# Nanobody recognition of a bacterial DUF3303 domain-containing protein

The target, a bacterial DUF3303 domain-containing protein: MKYMIIERYRPGRVKEIYERFDAKGRMMPEGVKYIGSWINTDVTVCYQLMESDSEEKLQEWIRCWSDLVDFEIVPVISSATARGKVFTK

The starting nanobody, numbered sequentially along its chain: EVQLVESGGGLVQTGDSLRLSCAASGSDVSTIPMAWFRQAPGKQRELVARVFKGDRTQYADFAKVRFTISRDTAKQTVYLQMSSLRPEDTAVYYCAVLLLHGDYWGQGTQVTVSS

A model of the two together, with the target as the first chain:
Amino acid sequence: MKYMIIERYRPGRVKEIYERFDAKGRMMPEGVKYIGSWINTDVTVCYQLMESDSEEKLQEWIRCWSDLVDFEIVPVISSATARGKVFTK
Amino acid sequence: EVQLVESGGGLVQTGDSLRLSCAASGSDVSTIPMAWFRQAPGKQRELVARVFKGDRTQYADFAKVRFTISRDTAKQTVYLQMSSLRPEDTAVYYCAVLLLHGDYWGQGTQVTVSS
Repeated sequence: MKYMIIERYRPGRVKEIYERFDAKGRMMPEGVKYIGSWINTDVTVCYQLMESDSEEKLQEWIRCWSDLVDFEIVPVISSATARGKVFTK
Repeated sequence: EVQLVESGGGLVQTGDSLRLSCAASGSDVSTIPMAWFRQAPGKQRELVARVFKGDRTQYADFAKVRFTISRDTAKQTVYLQMSSLRPEDTAVYYCAVLLLHGDYWGQGTQVTVSS
């Protein structure tokens, strides 16, 4: 299932986030895949599309970052899937 | 602007060794994560190896024994040493700079391993 992850960088921690990535990468566990992400212009909020077997697997990944980042997990679907839901009885 | 130029690909035989090189230019990228990926015909691009700041490495299972990633920071060059090559290693090999919000890719170099 796909998830939009909203990552809110804790104040004063942005450089430390980049330094951890440079040293350790994203630290994705098995069953969690990075698809892509975009950072806002102030470099405080990242919008990250991910794929995971479950929300529980996402929580394993989040624990690697939760000292630096506040997370919101939003399950998302394709437009075709959404259209099917809208027009199903 | 960062430019990545892969080289060292070619046609080799099963059991041969080959060293791929990736030259980076346009900025100092010696401390950021770099990687090799490969894509065989009809398959998705897959990770081969990564090197992180401080030279910690990570390998795909198929590469752990036979392939070695290394970095020469003075030359801003990343290498992939491949040994005991097999026909299933035939692919286009891509160098990449790994960025927190996406990756930057080279054009690739073809490796073909004949039986």

All structures and binding changes here were computed by a predictive model, and none was measured.

## Round 1: P33N, F52Q and R56F

The binder's P33, in CDR1, rested against F21 and D22 of a target helix. In CDR2, F52 lay over target A23, K24 and G25, and R56 hydrogen-bonded to the backbone of A23 and K24. With P33N, F52Q and R56F, the predicted grip on the target loosened, so the starting design remained the running best.

N33 and Q52 formed hydrogen bonds to target D22, but F56 found no lasting partner, and binder K53 lost its hold on D22. The new polar contacts probably did not repay the lost packing, although no single edit could be blamed.

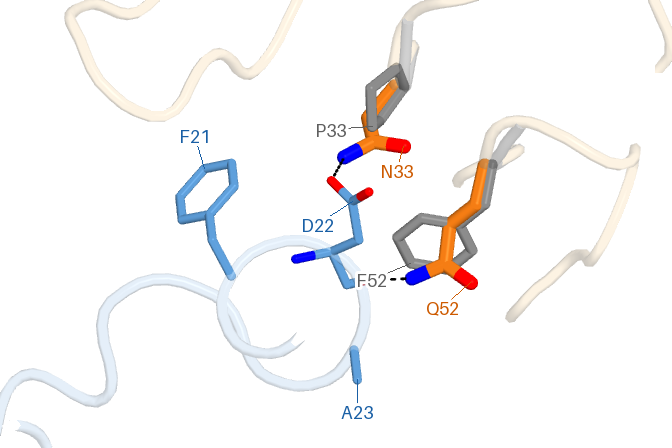
F52Q and P33N near target F21, D22 and A23, with the old binder laid onto the new pose; old side chains are gray, new ones orange and target residues blue. These views use one predicted model apiece and draw its polar contacts as dashes; some don't hold up in repeat predictions, and the text doesn't count them.

## Round 2: L99Y

The binder's L99, in CDR3, used its backbone to hydrogen-bond to R26 in a target loop. According to the model, L99Y likely enhanced binding, and the variant became the running best.

Y99 kept that bond and added no contact, leaving the gain unexplained.

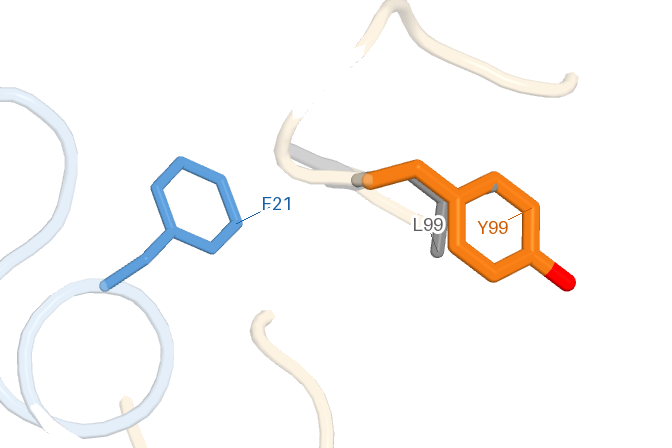
L99Y beside target F21.

## Round 3: F52L, L98Q and H101I

Binder F52 covered target A23 to G25, and L98 only grazed F21. H101 hydrogen-bonded to target Y9 and Y18 while leaning on the strand residues I39 and C46. Checked in silico, F52L, L98Q and H101I together looked like an upgrade, and all were carried forward.

L52 retained target A23 and K24, and Q98 brushed F21 and R26. I101 gave up the hydrogen bonds but fitted against target W38, I39 and C46. Elsewhere, binder Q58 bonded to the backbone of K24, L100 reached I17, and D103 met Y34. Better nonpolar packing may have outweighed the lost bonds, but the credit belonged to the set.

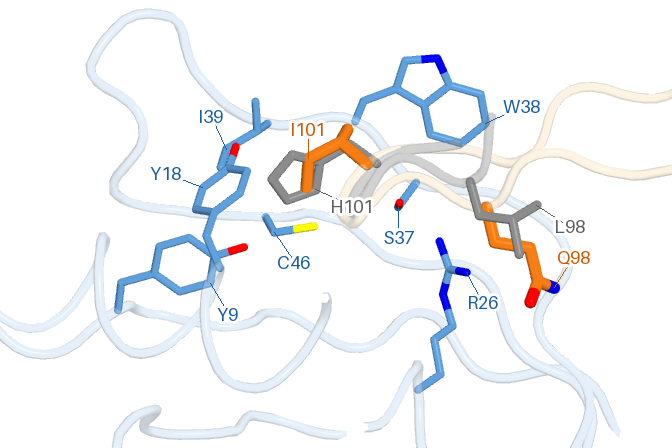
H101I and L98Q among target Y9, Y18, R26, W38, I39 and C46.

## Round 4: P33H and I101Y

Binder P33 still sat against target F21 and D22, and I101 against W38, I39 and C46. After P33H and I101Y, the predicted affinity was higher, and this design became the running best.

H33 kept proline's neighbours and added a hydrogen bond to the backbone of target F21. Y101 contacted target Y9, Y18, I39 and C46 and hydrogen-bonded to Y9. Binder K53 traded its backbone bond with D22 for a salt bridge, while L52 left A23 and Q58 released K24. Both new rings combined packing with hydrogen bonding, which plausibly suited these partly polar surfaces.

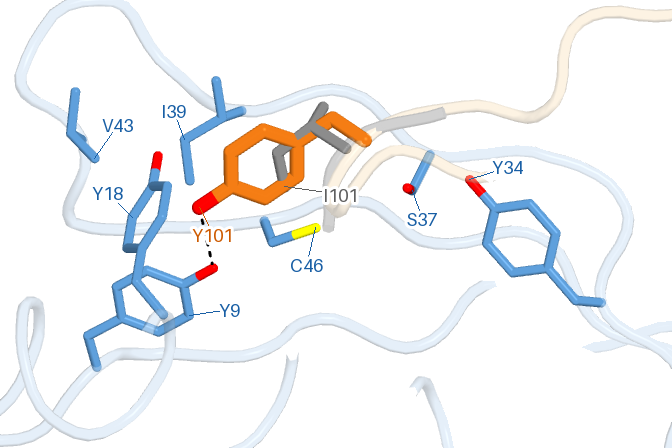
I101Y among target Y9, Y18, I39 and C46.

## Round 5: D103S

The binder's D103, in CDR3, formed a salt bridge with target R26 and lay against Y34. D103S made predicted binding much weaker and was discarded.

The model could no longer place the binder with confidence. Serine is short and uncharged, so the result suggested that pairing a carboxylate with the target's arginine helped anchor CDR3.

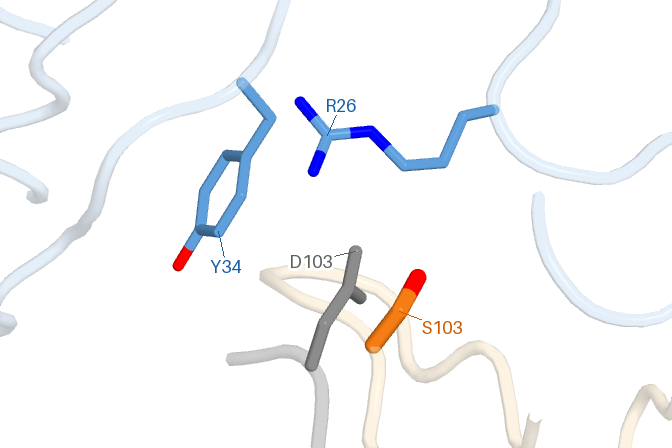
D103S beside target R26 and Y34.

## Round 6: R56M

Binder R56 hydrogen-bonded to the backbone of target A23. With R56M, the binder was predicted to hold the target about as firmly, and the running best kept its arginine.

M56 made no persistent contact. The arginine's bond therefore seemed to be worth little, perhaps because water could satisfy the same backbone group.

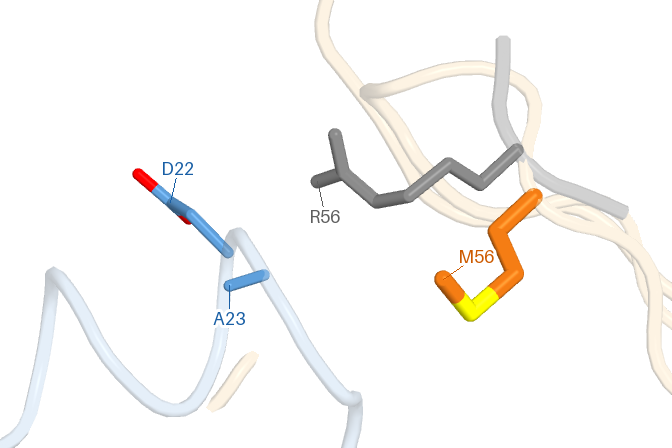
R56M near target D22 and A23.

## Round 7: R56T and G102A

Binder R56 reached target A23, and G102 in CDR3 made a backbone hydrogen bond to the strand residue Y34. When R56T and G102A were introduced, the modelled grip loosened sharply, and neither was kept.

T56 had no stable partner, while A102 preserved the bond to Y34. Binder Y101 gained contacts with target Y34 and S37 but lost Y18. Since the bond from position 56 had appeared dispensable, alanine was the likelier culprit: even a methyl group can crowd a close-fitting loop or restrict its backbone. It was not tested alone, however.

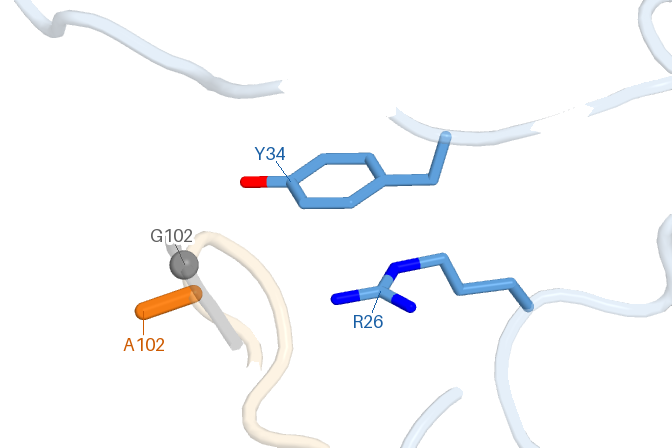
G102A beside target R26 and Y34.

## Round 8: Y101M

Binder Y101 hydrogen-bonded to target Y9 and nestled among Y9, Y18, I39 and C46. By the model's account, Y101M likely diminished binding, so tyrosine stayed.

M101 touched target S37, I39 and C46 but neither tyrosine. A flexible nonpolar chain evidently served the strand side of this site, but could not replace the aromatic contacts and hydrogen bond.

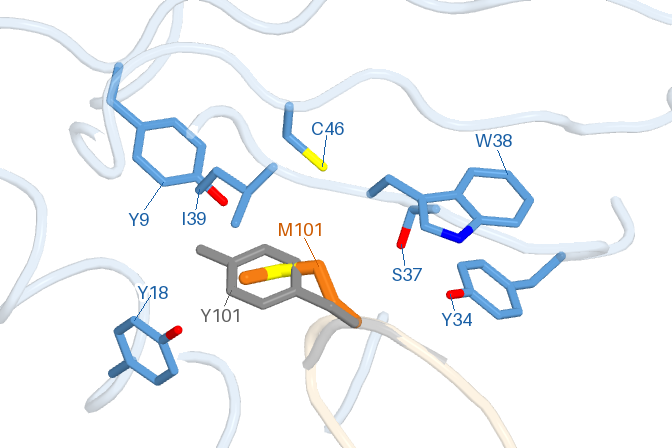
Y101M among target Y9, Y18, S37, I39 and C46.

## Round 9: H33R and D103K

Binder H33 engaged target F21 and D22, while D103 paired with R26 and touched Y34. In silico, H33R with D103K looked like a major downgrade, and the running best stood.

No reliable pose emerged. Lysine would bring a positive charge toward target R26, and removing the aspartate had already been costly by itself, so the effect of H33R could not be separated.

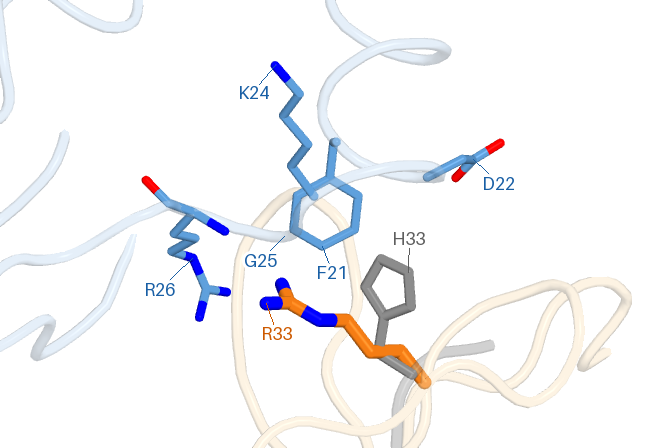
H33R near target F21, D22 and R26, with the variant laid onto the earlier design's pose.

## Round 10: L52I

Binder L52 rested on K24 at the end of the target helix. After L52I, the computed affinity was far lower, and leucine was retained.

I52 contacted target A23 instead, and binder R56 lost its bond there, a loss that had mattered little in round 6. Isoleucine branches closer to the backbone than leucine or phenylalanine and may have fitted poorly, but the contacts did not explain so large a drop.

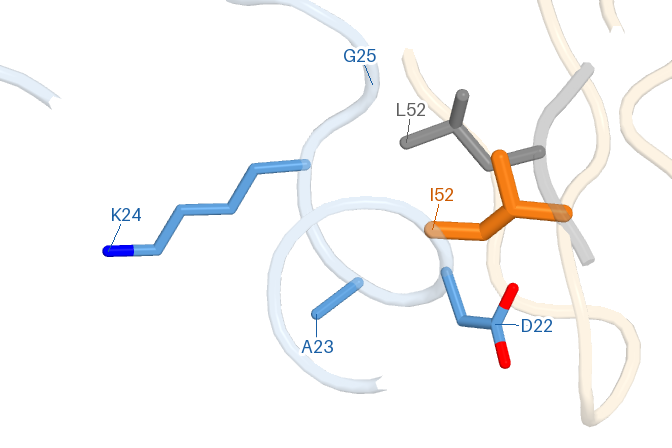
L52I beside target A23 and K24.

## Round 11: Y99L, Y101T and G102M

Binder Y99 and G102 made backbone bonds to target R26 and Y34, and Y101 occupied the site between Y9, Y18, I39 and C46. Y99L, Y101T and G102M made modelled binding far weaker and were dropped.

The binder's position became uncertain. Y99L reversed an earlier predicted gain, threonine was probably too short to span the site, and methionine added bulk where glycine had none. Any of these could have contributed.

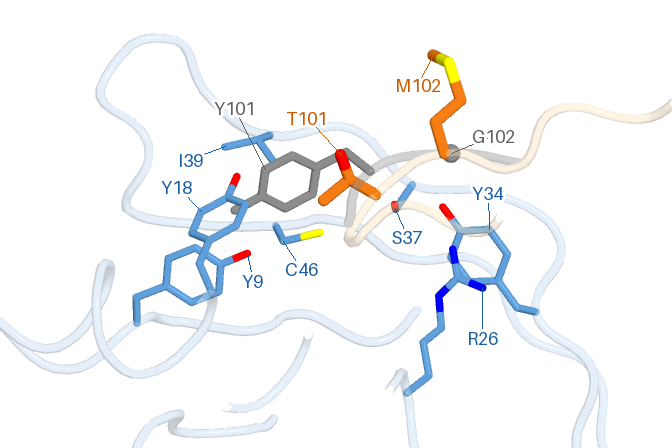
Y101T and G102M near target Y9, Y18, Y34, I39 and C46.

## Round 12: L52W, R56Y and G102T

Binder L52 touched target K24, R56 bonded to A23, and G102 bonded to Y34. With L52W, R56Y and G102T, the binder was predicted to hold the target much less firmly, leaving the running best unchanged.

The model offered no trustworthy arrangement. Tryptophan might have crowded the helix end, and branched threonine might have distorted CDR3, but their effects were entangled.

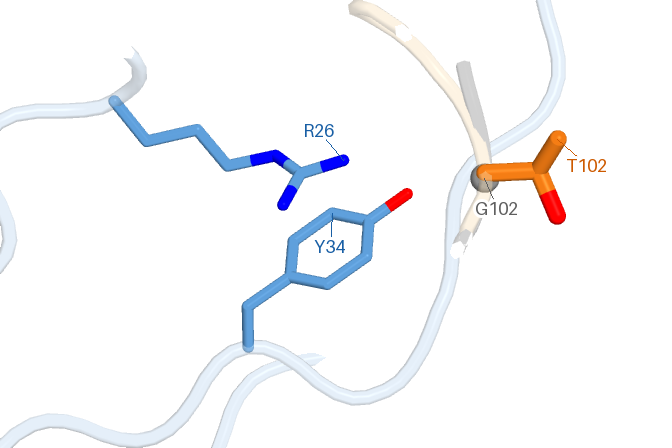
G102T near target R26 and Y34, with the variant laid onto the earlier design's pose.

## Round 13: K53R and D103N

Binder K53 formed a salt bridge with target D22, as D103 did with R26. Under K53R and D103N, the predicted grip slackened greatly, and both were set aside.

No dependable complex was found. K53R preserved a charge, whereas D103N removed one while keeping nearly the same shape. That pointed to the charge at position 103, without clearing the arginine.

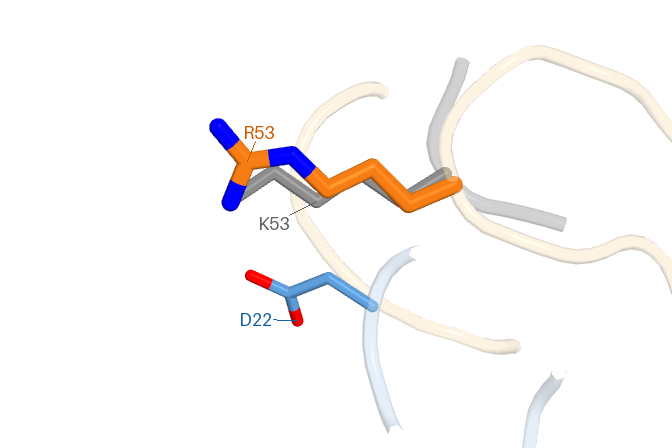
K53R beside target D22.

## Round 14: Y99L, Y101R and G102S

Binder Y99 and G102 held target R26 and Y34 through the backbone, while Y101 bonded to Y9. The model indicated that Y99L, Y101R and G102S likely diminished binding severely, so none was adopted.

The binding mode was unresolved. Arginine would put a charge beside the target's nonpolar I39 and C46, a plausible penalty on top of losing Y99 and the glycine.

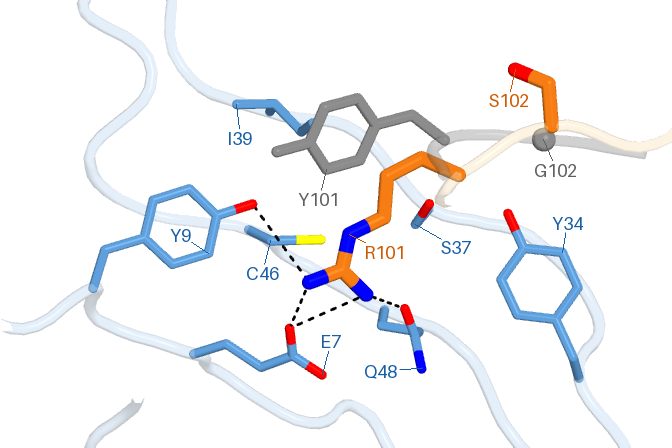
Y101R and G102S near target Y9, Y34, I39 and C46.

## Round 15: R56H and Y101P

Binder R56 bonded to target A23, and Y101 bridged Y9, Y18, I39 and C46. Examined in silico, R56H with Y101P looked like a steep downgrade and was not kept.

The model could not settle on a pose. Proline was the stronger suspect, since it lacks tyrosine's reach and constrains the backbone next to binder G102.

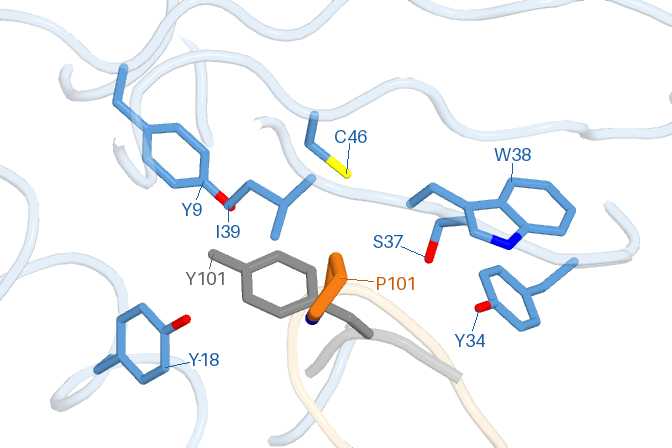
Y101P among target Y9, Y18, I39 and C46.

## Round 16: H33A and D103N

Binder H33 lay against target F21 and D22, and D103 against R26 and Y34. After H33A and D103N, the expected affinity was much lower, and the running best remained.

Again the placement was unreliable. Alanine would cover less of the helix, but the missing charge at position 103 could have been enough by itself.

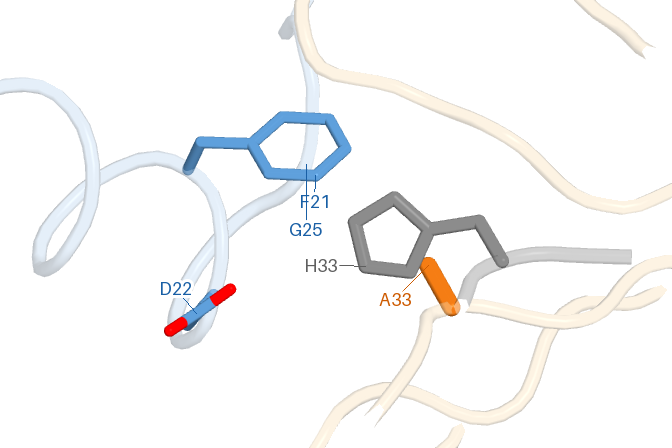
H33A near target F21, D22 and G25.

## Round 17: L52I, Y101Q and G102F

Binder L52 contacted target K24, Y101 bonded to Y9, and G102 bonded to Y34. L52I, Y101Q and G102F made predicted binding far weaker and were rejected.

No credible pose remained. L52I had been damaging alone, and losing the ring at position 101 while adding one at 102 may have compounded it.

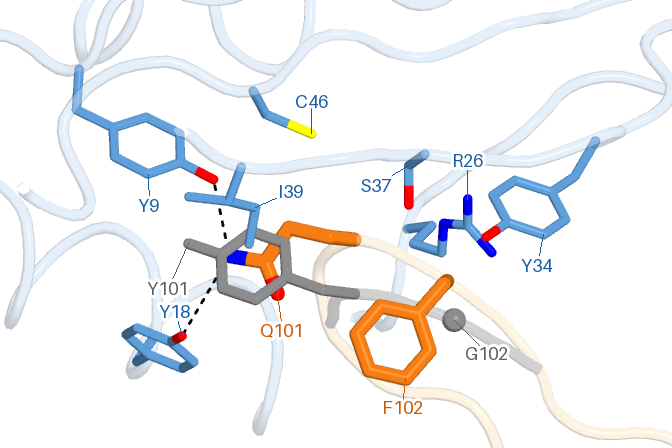
Y101Q and G102F near target Y9, Y18, Y34, I39 and C46.

## The overall best and what the target wants

The design from round 4 was the overall best, differing from the start by P33H, F52L, L98Q, L99Y and H101Y. Its interface was modelled with confidence, and it was predicted to bind far better than the starting nanobody.

Its sequence: EVQLVESGGGLVQTGDSLRLSCAASGSDVSTIHMAWFRQAPGKQRELVARVLKGDRTQYADFAKVRFTISRDTAKQTVYLQMSSLRPEDTAVYYCAVQYLYGDYWGQGTQVTVSS

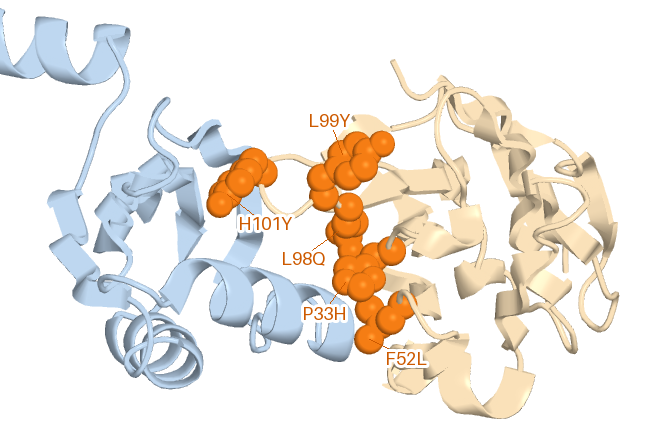
The final complex, with the target pale blue, the binder pale orange and side chains that differ from the start as orange spheres.

The predictions favored an interface carried largely by CDR3. Binder position 101 did best as tyrosine, able to hydrogen-bond to target Y9 and contact Y18, I39 and C46. Position 103 appeared to need a negative charge facing target R26. Glycine was preferred at 102, against target Y34, although its replacements always came with other edits. Tyrosine beat leucine at 99, and L100, never varied, supplied nonpolar contact with target Y18 and F21.

Along the target helix, the favored design placed histidine at binder position 33 against F21 and D22, leucine at 52 against K24, and lysine at 53 opposite D22. Position 56 tolerated methionine. The predictions argued against neutralizing or reversing the charge at 103, giving up the tyrosine at 101, adding a side chain at 102, or using isoleucine at 52.